Target, the beta-hydroxyacyl-(acyl-carrier-protein) dehydratase FabA/FabZ from Desulfurivibrio, or possibly one domain of it: MLSLEEGLRQSLRSWRREQQDEEGMWLVGDYCFAPEFPGFAGHFPDLPILPAVVQLAAVRQLAELAVAGKLLTVGCRGAKFRGMVRPQELLTVSLHLVPRGEATGWQAKFKLTKDGGLVAGGKLDLRPLNPVVT

Starting binder, a 122-residue nanobody: QVQLQESGGGLVQAGGSLRLSCAASGNIYSIDYMGWYRQAPGKEREFVAGIWDKGLKAYADSVKGRFTISRDNAKNTVYLQMNSLKPEDTAVYYCAVVARVSSSSLVPDNYWGQGTQVTVSS

Predicted complex (target, then binder):
């Protein structure tokens, strides 16, 4: 059985770093979720729709591609979820990843789009998850 | 796989300087990111500085103006010049890279060093 984390990674079709500016880095990732993707489980019977929490997990996982280590979401601000994402639809995740100034970690200003229309947007606060050492 | 070799740690008086180095070796197709992190006893690991393949640099606020990150892409090596060291900088410093070992890899993997101790005495 595929974990949510593994399912997210397998749903990533492509990604790129678009630009780097003085504050941080812009990332774009294109996702397509198969009907059997575990993130649809229970949401909803006979009407699979990608849950908001899974959309946020995709933002975190995309950010992990640009920095070392796993990241933990420690805050979410201004998040709005306006569109539905169904299986086999192309979802574009865009984010601006900026180091958190006084605290360890990153801020990600994100936007998710489908067919050019807004699906979700907001800001995540992310911090490094300690690696297993020794 | 990718191996990281850190060096340059040690004991130094407050106000002093150290230069950390970390060389990546092994089966490397590309290195997108190289960074330094630190962990003091009883504290969570924190980001110190990072540098991307096209030269973008990022620093934690606590080290801006005192620390300088640089990389030598020909040697797959990242450096951290640490000036004006304070006792609060005492920690194990870890090198980390985001790298791909094959041109066919869609996503890179993370690699971590074993850490090097930096101790700043008052």

The site centred on the end of a target helix and the loop after it, E64 to G69. Nearby strands supplied W15, R17, M25 and W106, and the nanobody's framework reached the target's T104, R127 and N130. Residues are numbered sequentially along each chain, not by an antibody scheme.

All structures and binding changes came from computational prediction, and none was measured in the lab.

## Variant 1: G55K and P108I

In the starting binder, G55 in CDR2 grazed the target's Q20, and P108 in CDR3 rested against its W15. With G55K and P108I, predicted affinity fell sharply.

No reliable pose emerged to explain the loss or to apportion it between the mutations. The starting design remained the current lead.

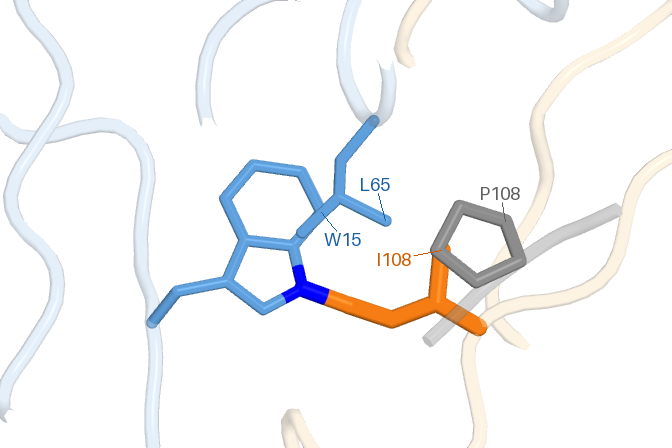
P108I near target W15 and L65, with the old side chain gray, the new one orange and target residues blue. Only one of the repeated predictions is pictured each time, with dashes for its possible hydrogen bonds; the text counts only contacts that most of the models share.

## Variant 2: V98K and N110T

Two CDR3 residues lay on the target's central loop, V98 against V67 and A68, and N110 against A68. When V98K and N110T were made, binding was predicted to be better, and this variant became the current lead.

K98 hydrogen-bonded to the backbone of target E64 and V67 while lying along L65 and V67. T110 kept the A68 contact and bonded to the target's G69 backbone, and binder Y37 gained a bond to that of A68. Helix ends expose carbonyl oxygens that suit a lysine, which may explain part of the gain.

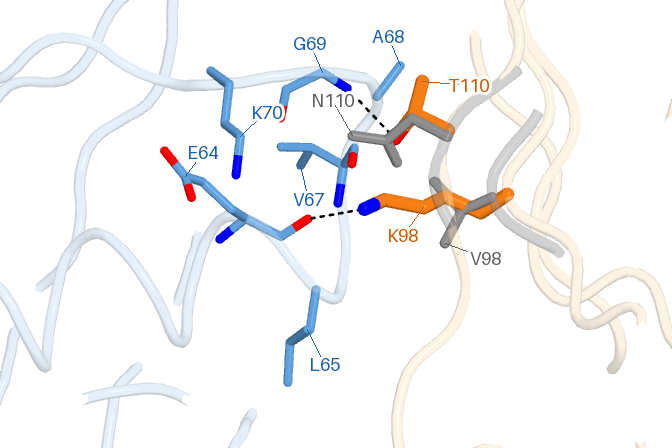
V98K and N110T beside target E64, L65, V67, A68 and G69.

## Variant 3: R100F and V107W

In CDR3, R100 only brushed target W15, while V107 sat against target R9 and L65. R100F and V107W on the binder left predicted binding about level with the current lead, and neither was kept.

F100 found no lasting contact, and W107 touched target R9 and L12. The larger ring seemed to trade one contact for another without net benefit.

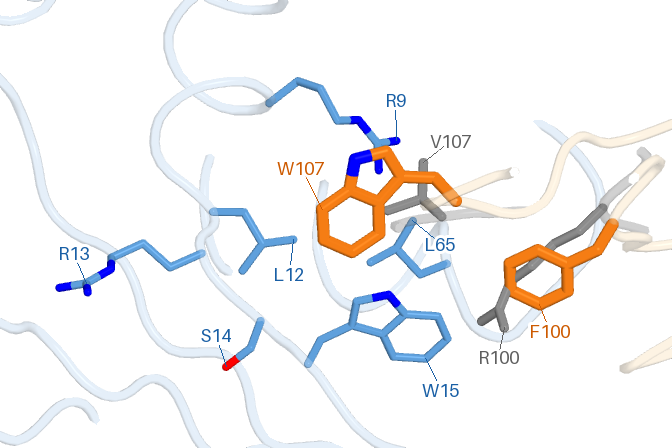
V107W and R100F with target R9, L12, W15 and L65.

## Variant 4: Y33V and A58G

Y33V and A58G trimmed two binder residues that made only light contact, Y33 with target A66 and A68, and A58 with target P99. Relative to the current lead, modelled affinity was greatly lowered.

The variant could not be placed with confidence. Such faint contacts hardly explained the drop, though either residue may have supported the binder's own shape.

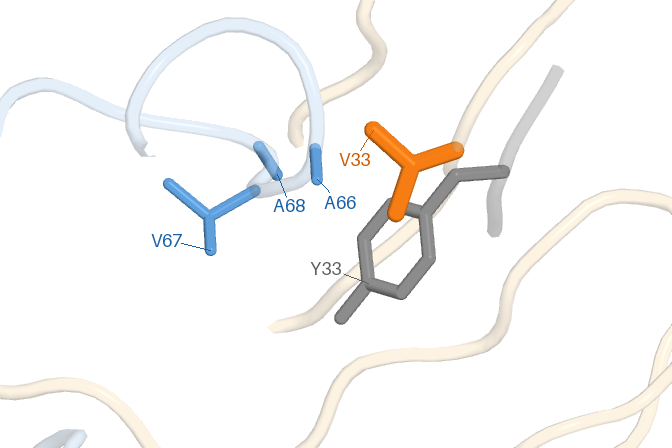
Y33V next to target A66, V67 and A68.

## Variant 5: K98L

K98L replaced the binder lysine that bonded to the backbone of target E64 and V67. With this mutation alone, binding was expected to be poorer, so K98 stayed.

Leucine fitted against target A66, V67 and A68 but could not make those hydrogen bonds. Valine had lacked them too, suggesting that this spot favored a polar tip over purely hydrophobic contact.

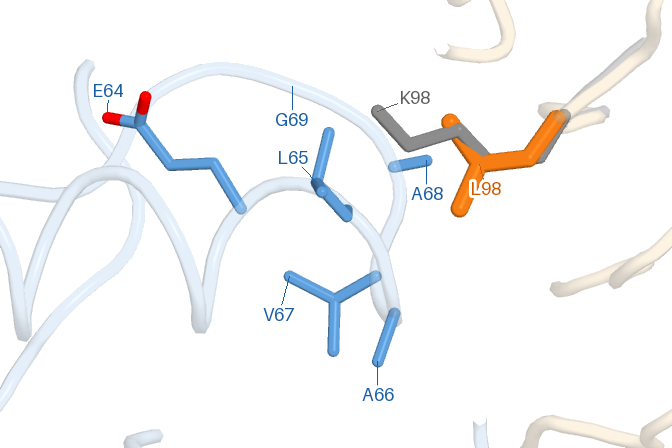
K98L against the target stretch from E64 to G69.

## Variant 6: D53N and K98L

D53 in CDR2 formed a salt bridge with target R17, and K98 held the backbone at the target's helix end. D53N and K98L on the binder sent predicted binding far below the current lead.

No dependable pose was found. The loss exceeded that of K98L alone, which suggested that the charge pairing with R17 mattered, at least once the lysine was gone.

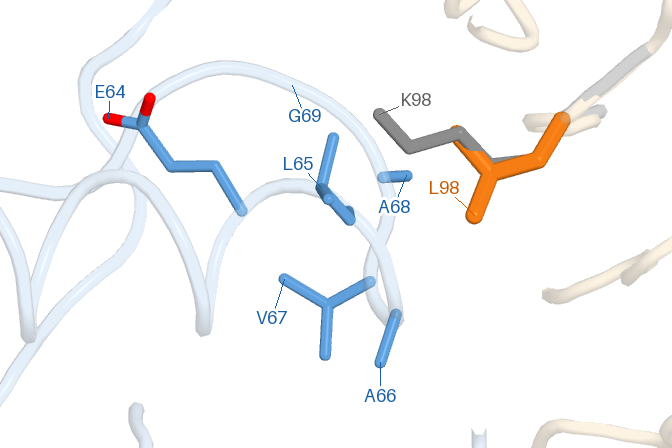
K98L, overlaid on the earlier design's pose, with target E64 to G69.

## Variant 7: W52M and L56M

W52M and L56M put two methionines into CDR2. W52 had lain against target R17, M25 and W106 and bonded to the A66 backbone, while L56 had touched target Q20, G24 and M25. Computed affinity was much lower than for the current lead.

The complex was too uncertain to inspect. Methionine lacks tryptophan's broad ring and NH donor, a plausible cause, though L56M may have contributed.

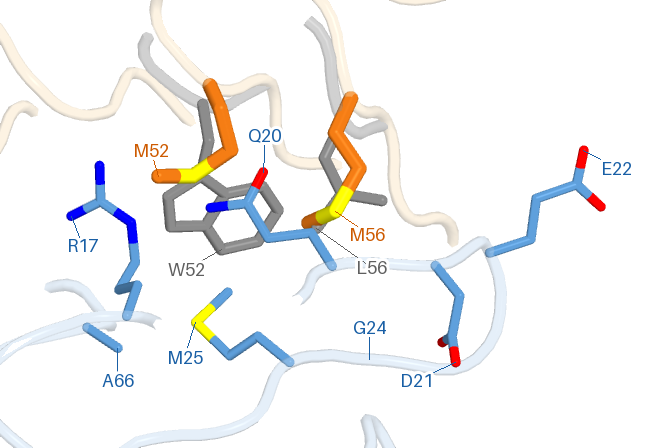
L56M and W52M, overlaid on the earlier design's pose, with target R17, Q20, G24, M25 and A66.

## Variant 8: L56A

L56A shortened the same binder leucine that met target Q20, G24 and M25. With that mutation made, binding was predicted to improve, and A56 joined K98 and T110 in the current lead.

Alanine touched only Q20, while binder Y33 gained contact with target V67. A smaller residue perhaps let the binder settle better, though the contacts alone did not establish why.

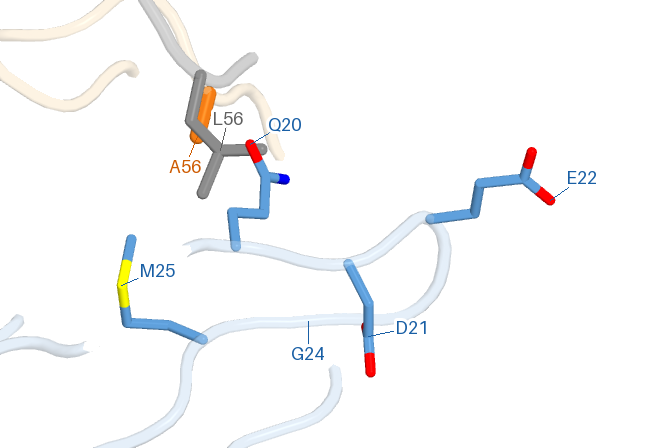
L56A near target Q20, G24 and M25.

## Variant 9: Y33F

Y33 in CDR1 now leaned on target V67 and A68. Y33F on the binder left modelled binding essentially flat, and the current lead kept its tyrosine.

Phenylalanine made the same contacts, so the hydroxyl appeared dispensable. The ring may have mattered more, in keeping with the earlier loss when Y33V accompanied A58G.

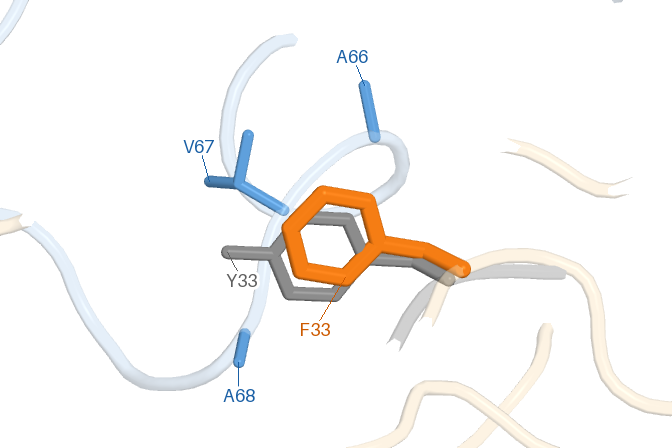
Y33F beside target A66, V67 and A68.

## Variant 10: W52Y and P108I

W52Y altered the binder ring that touched target M25 and bonded to the A66 backbone, and P108I replaced the proline on target W15. Against the current lead, predicted affinity dropped steeply.

There was no trustworthy pose. Both positions had figured in earlier large losses, but neither was changed alone, so either could have been responsible.

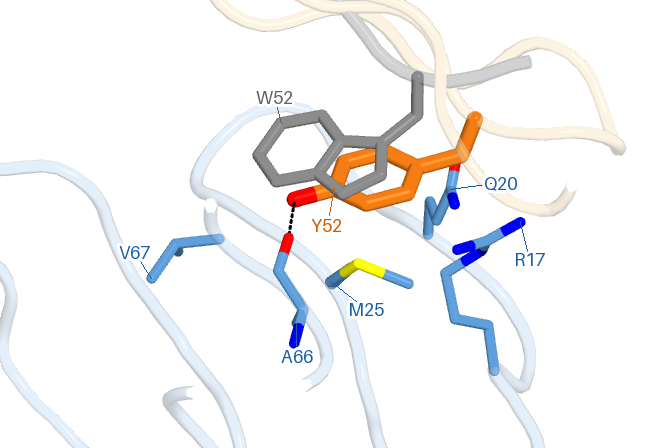
W52Y among target R17, Q20, M25, A66 and V67.

## Variant 11: A96D and P108S

Binder A96 skimmed target A68, and P108 still lay on target W15. When A96D and P108S were introduced, binding was expected to be far poorer than for the current lead.

The binder had no well-defined placement. Burying an aspartate could have been costly, as could exchanging a rigid, nonpolar proline for serine.

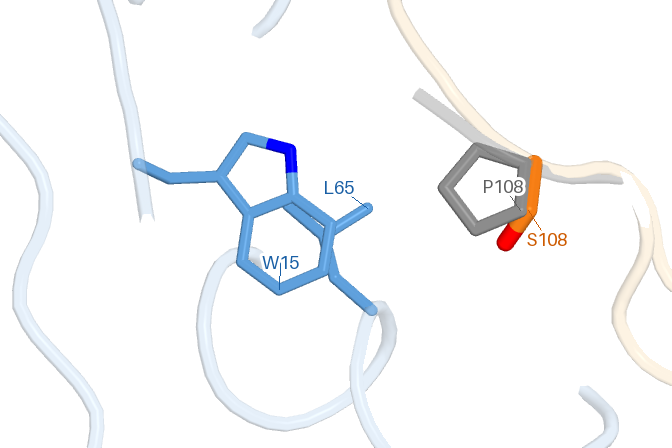
P108S, overlaid on the earlier design's pose, with target W15 and L65.

## Variant 12: K98L and L106I

Binder K98 bonded to the target's E64 backbone, while L106 touched target L12 and W15 and bonded to W15 through its own backbone. K98L and L106I took computed binding far down from the current lead.

No pose was credible. The fall was larger than with K98L alone in an earlier lead, hinting that isoleucine's branch close to the backbone fitted poorly at 106.

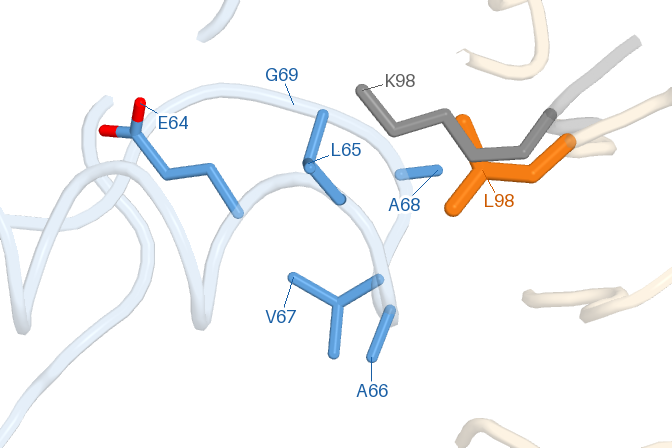
K98L alongside target residues E64 to G69.

## Variant 13: A96I and T110S

A96I enlarged the binder alanine at the edge of target A68. T110S removed a methyl from the threonine that touched target A68 and G69 and bonded to the G69 backbone. Relative to the current lead, predicted affinity was severely reduced.

The binding geometry was unresolved. Both larger residues tried at 96 accompanied large losses, so space there may have been tight, though each came with a second mutation.

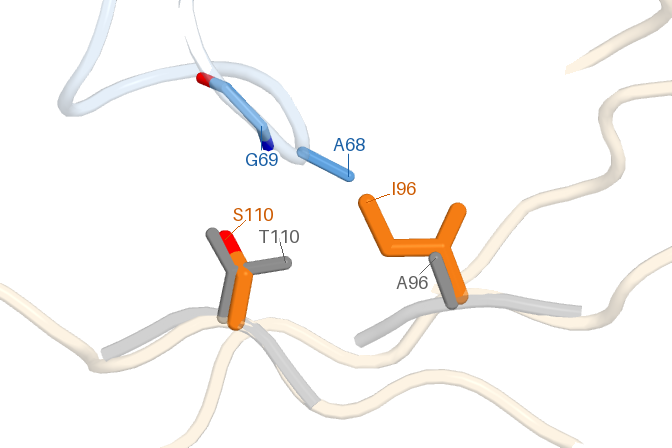
T110S and A96I by target A68 and G69.

## Variant 14: A56T and T110N

Binder A56 touched target Q20, and T110 sat on target A68 and G69. With A56T and the reversion T110N, binding was predicted to be comparable, and the current lead stood.

T56 bonded to the backbone of target D21, and N110 preserved the bond to G69. Threonine therefore seemed inessential at 110, although opposing effects of the two mutations could have cancelled.

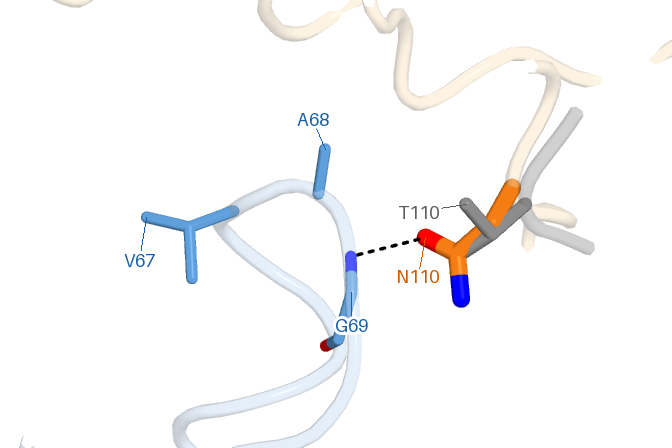
T110N near target V67, A68 and G69.

## Variant 15: D32E and K54L

D32 in CDR1 lay against target R17 and bonded to it through its own backbone, whereas K54 in CDR2 had no consistent partner. D32E and K54L on the binder moved predicted binding up, and both entered the current lead.

E32 repeated the aspartate's contacts, L54 settled against target R17 and M25, and binder A56 no longer rested on Q20. Leucine's nonpolar contact with the methionine and the arginine's stem was a plausible source of the gain, but the mutations were not tested separately.

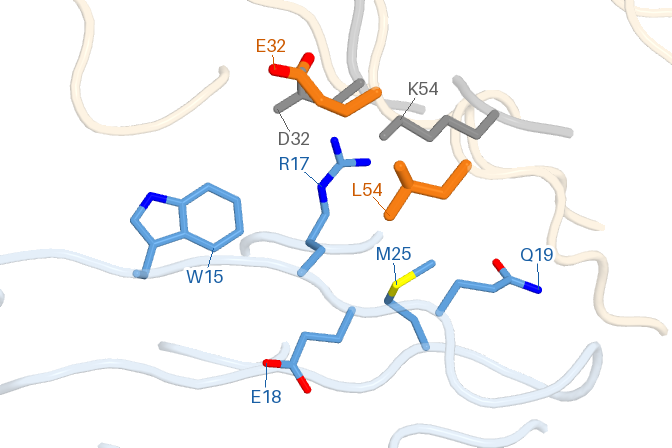
K54L and D32E with target W15, R17, Q19 and M25.

## The resulting design and the target's preferences

The best design was variant 15, which carried D32E, K54L, L56A, V98K and N110T and was predicted to bind far better than the start, with a confidently modelled interface.

Its sequence: QVQLQESGGGLVQAGGSLRLSCAASGNIYSIEYMGWYRQAPGKEREFVAGIWDLGAKAYADSVKGRFTISRDNAKNTVYLQMNSLKPEDTAVYYCAVKARVSSSSLVPDTYWGQGTQVTVSS

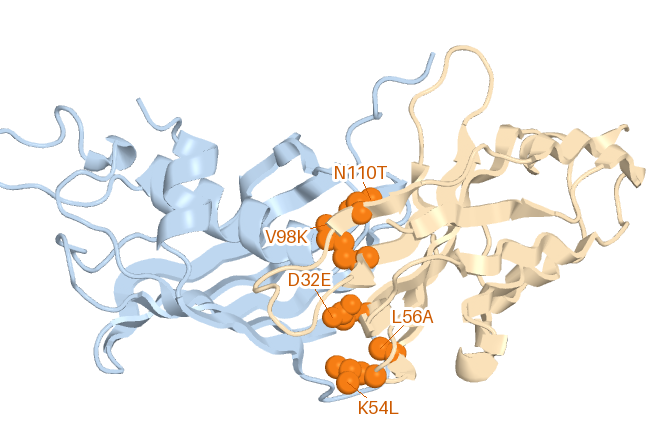
The whole final complex, with the target pale blue, the binder pale orange and side chains that differ from the start as orange spheres.

The predictions favored hydrogen-bond donors facing the target backbone from E64 to G69: lysine rather than leucine at binder position 98, and threonine or perhaps asparagine at 110. Tyrosine and phenylalanine served about equally at 33, over target V67 and A68. Around target R17 and M25, the preferred binder combined E32, W52, an acidic D53 and a nonpolar L54, with a small residue at 56. Binder L106 and P108 covered target W15. Framework residues 44 to 47 also lined the interface but were never varied.

The predictions disfavored variants that enlarged A96, replaced W52 or P108, paired K98L with D53N or L106I, or combined Y33V with A58G. All those warnings came from double mutations, so the firmest lessons were the isolated ones: lysine over leucine at 98, alanine over leucine at 56, and no apparent need for the hydroxyl at 33.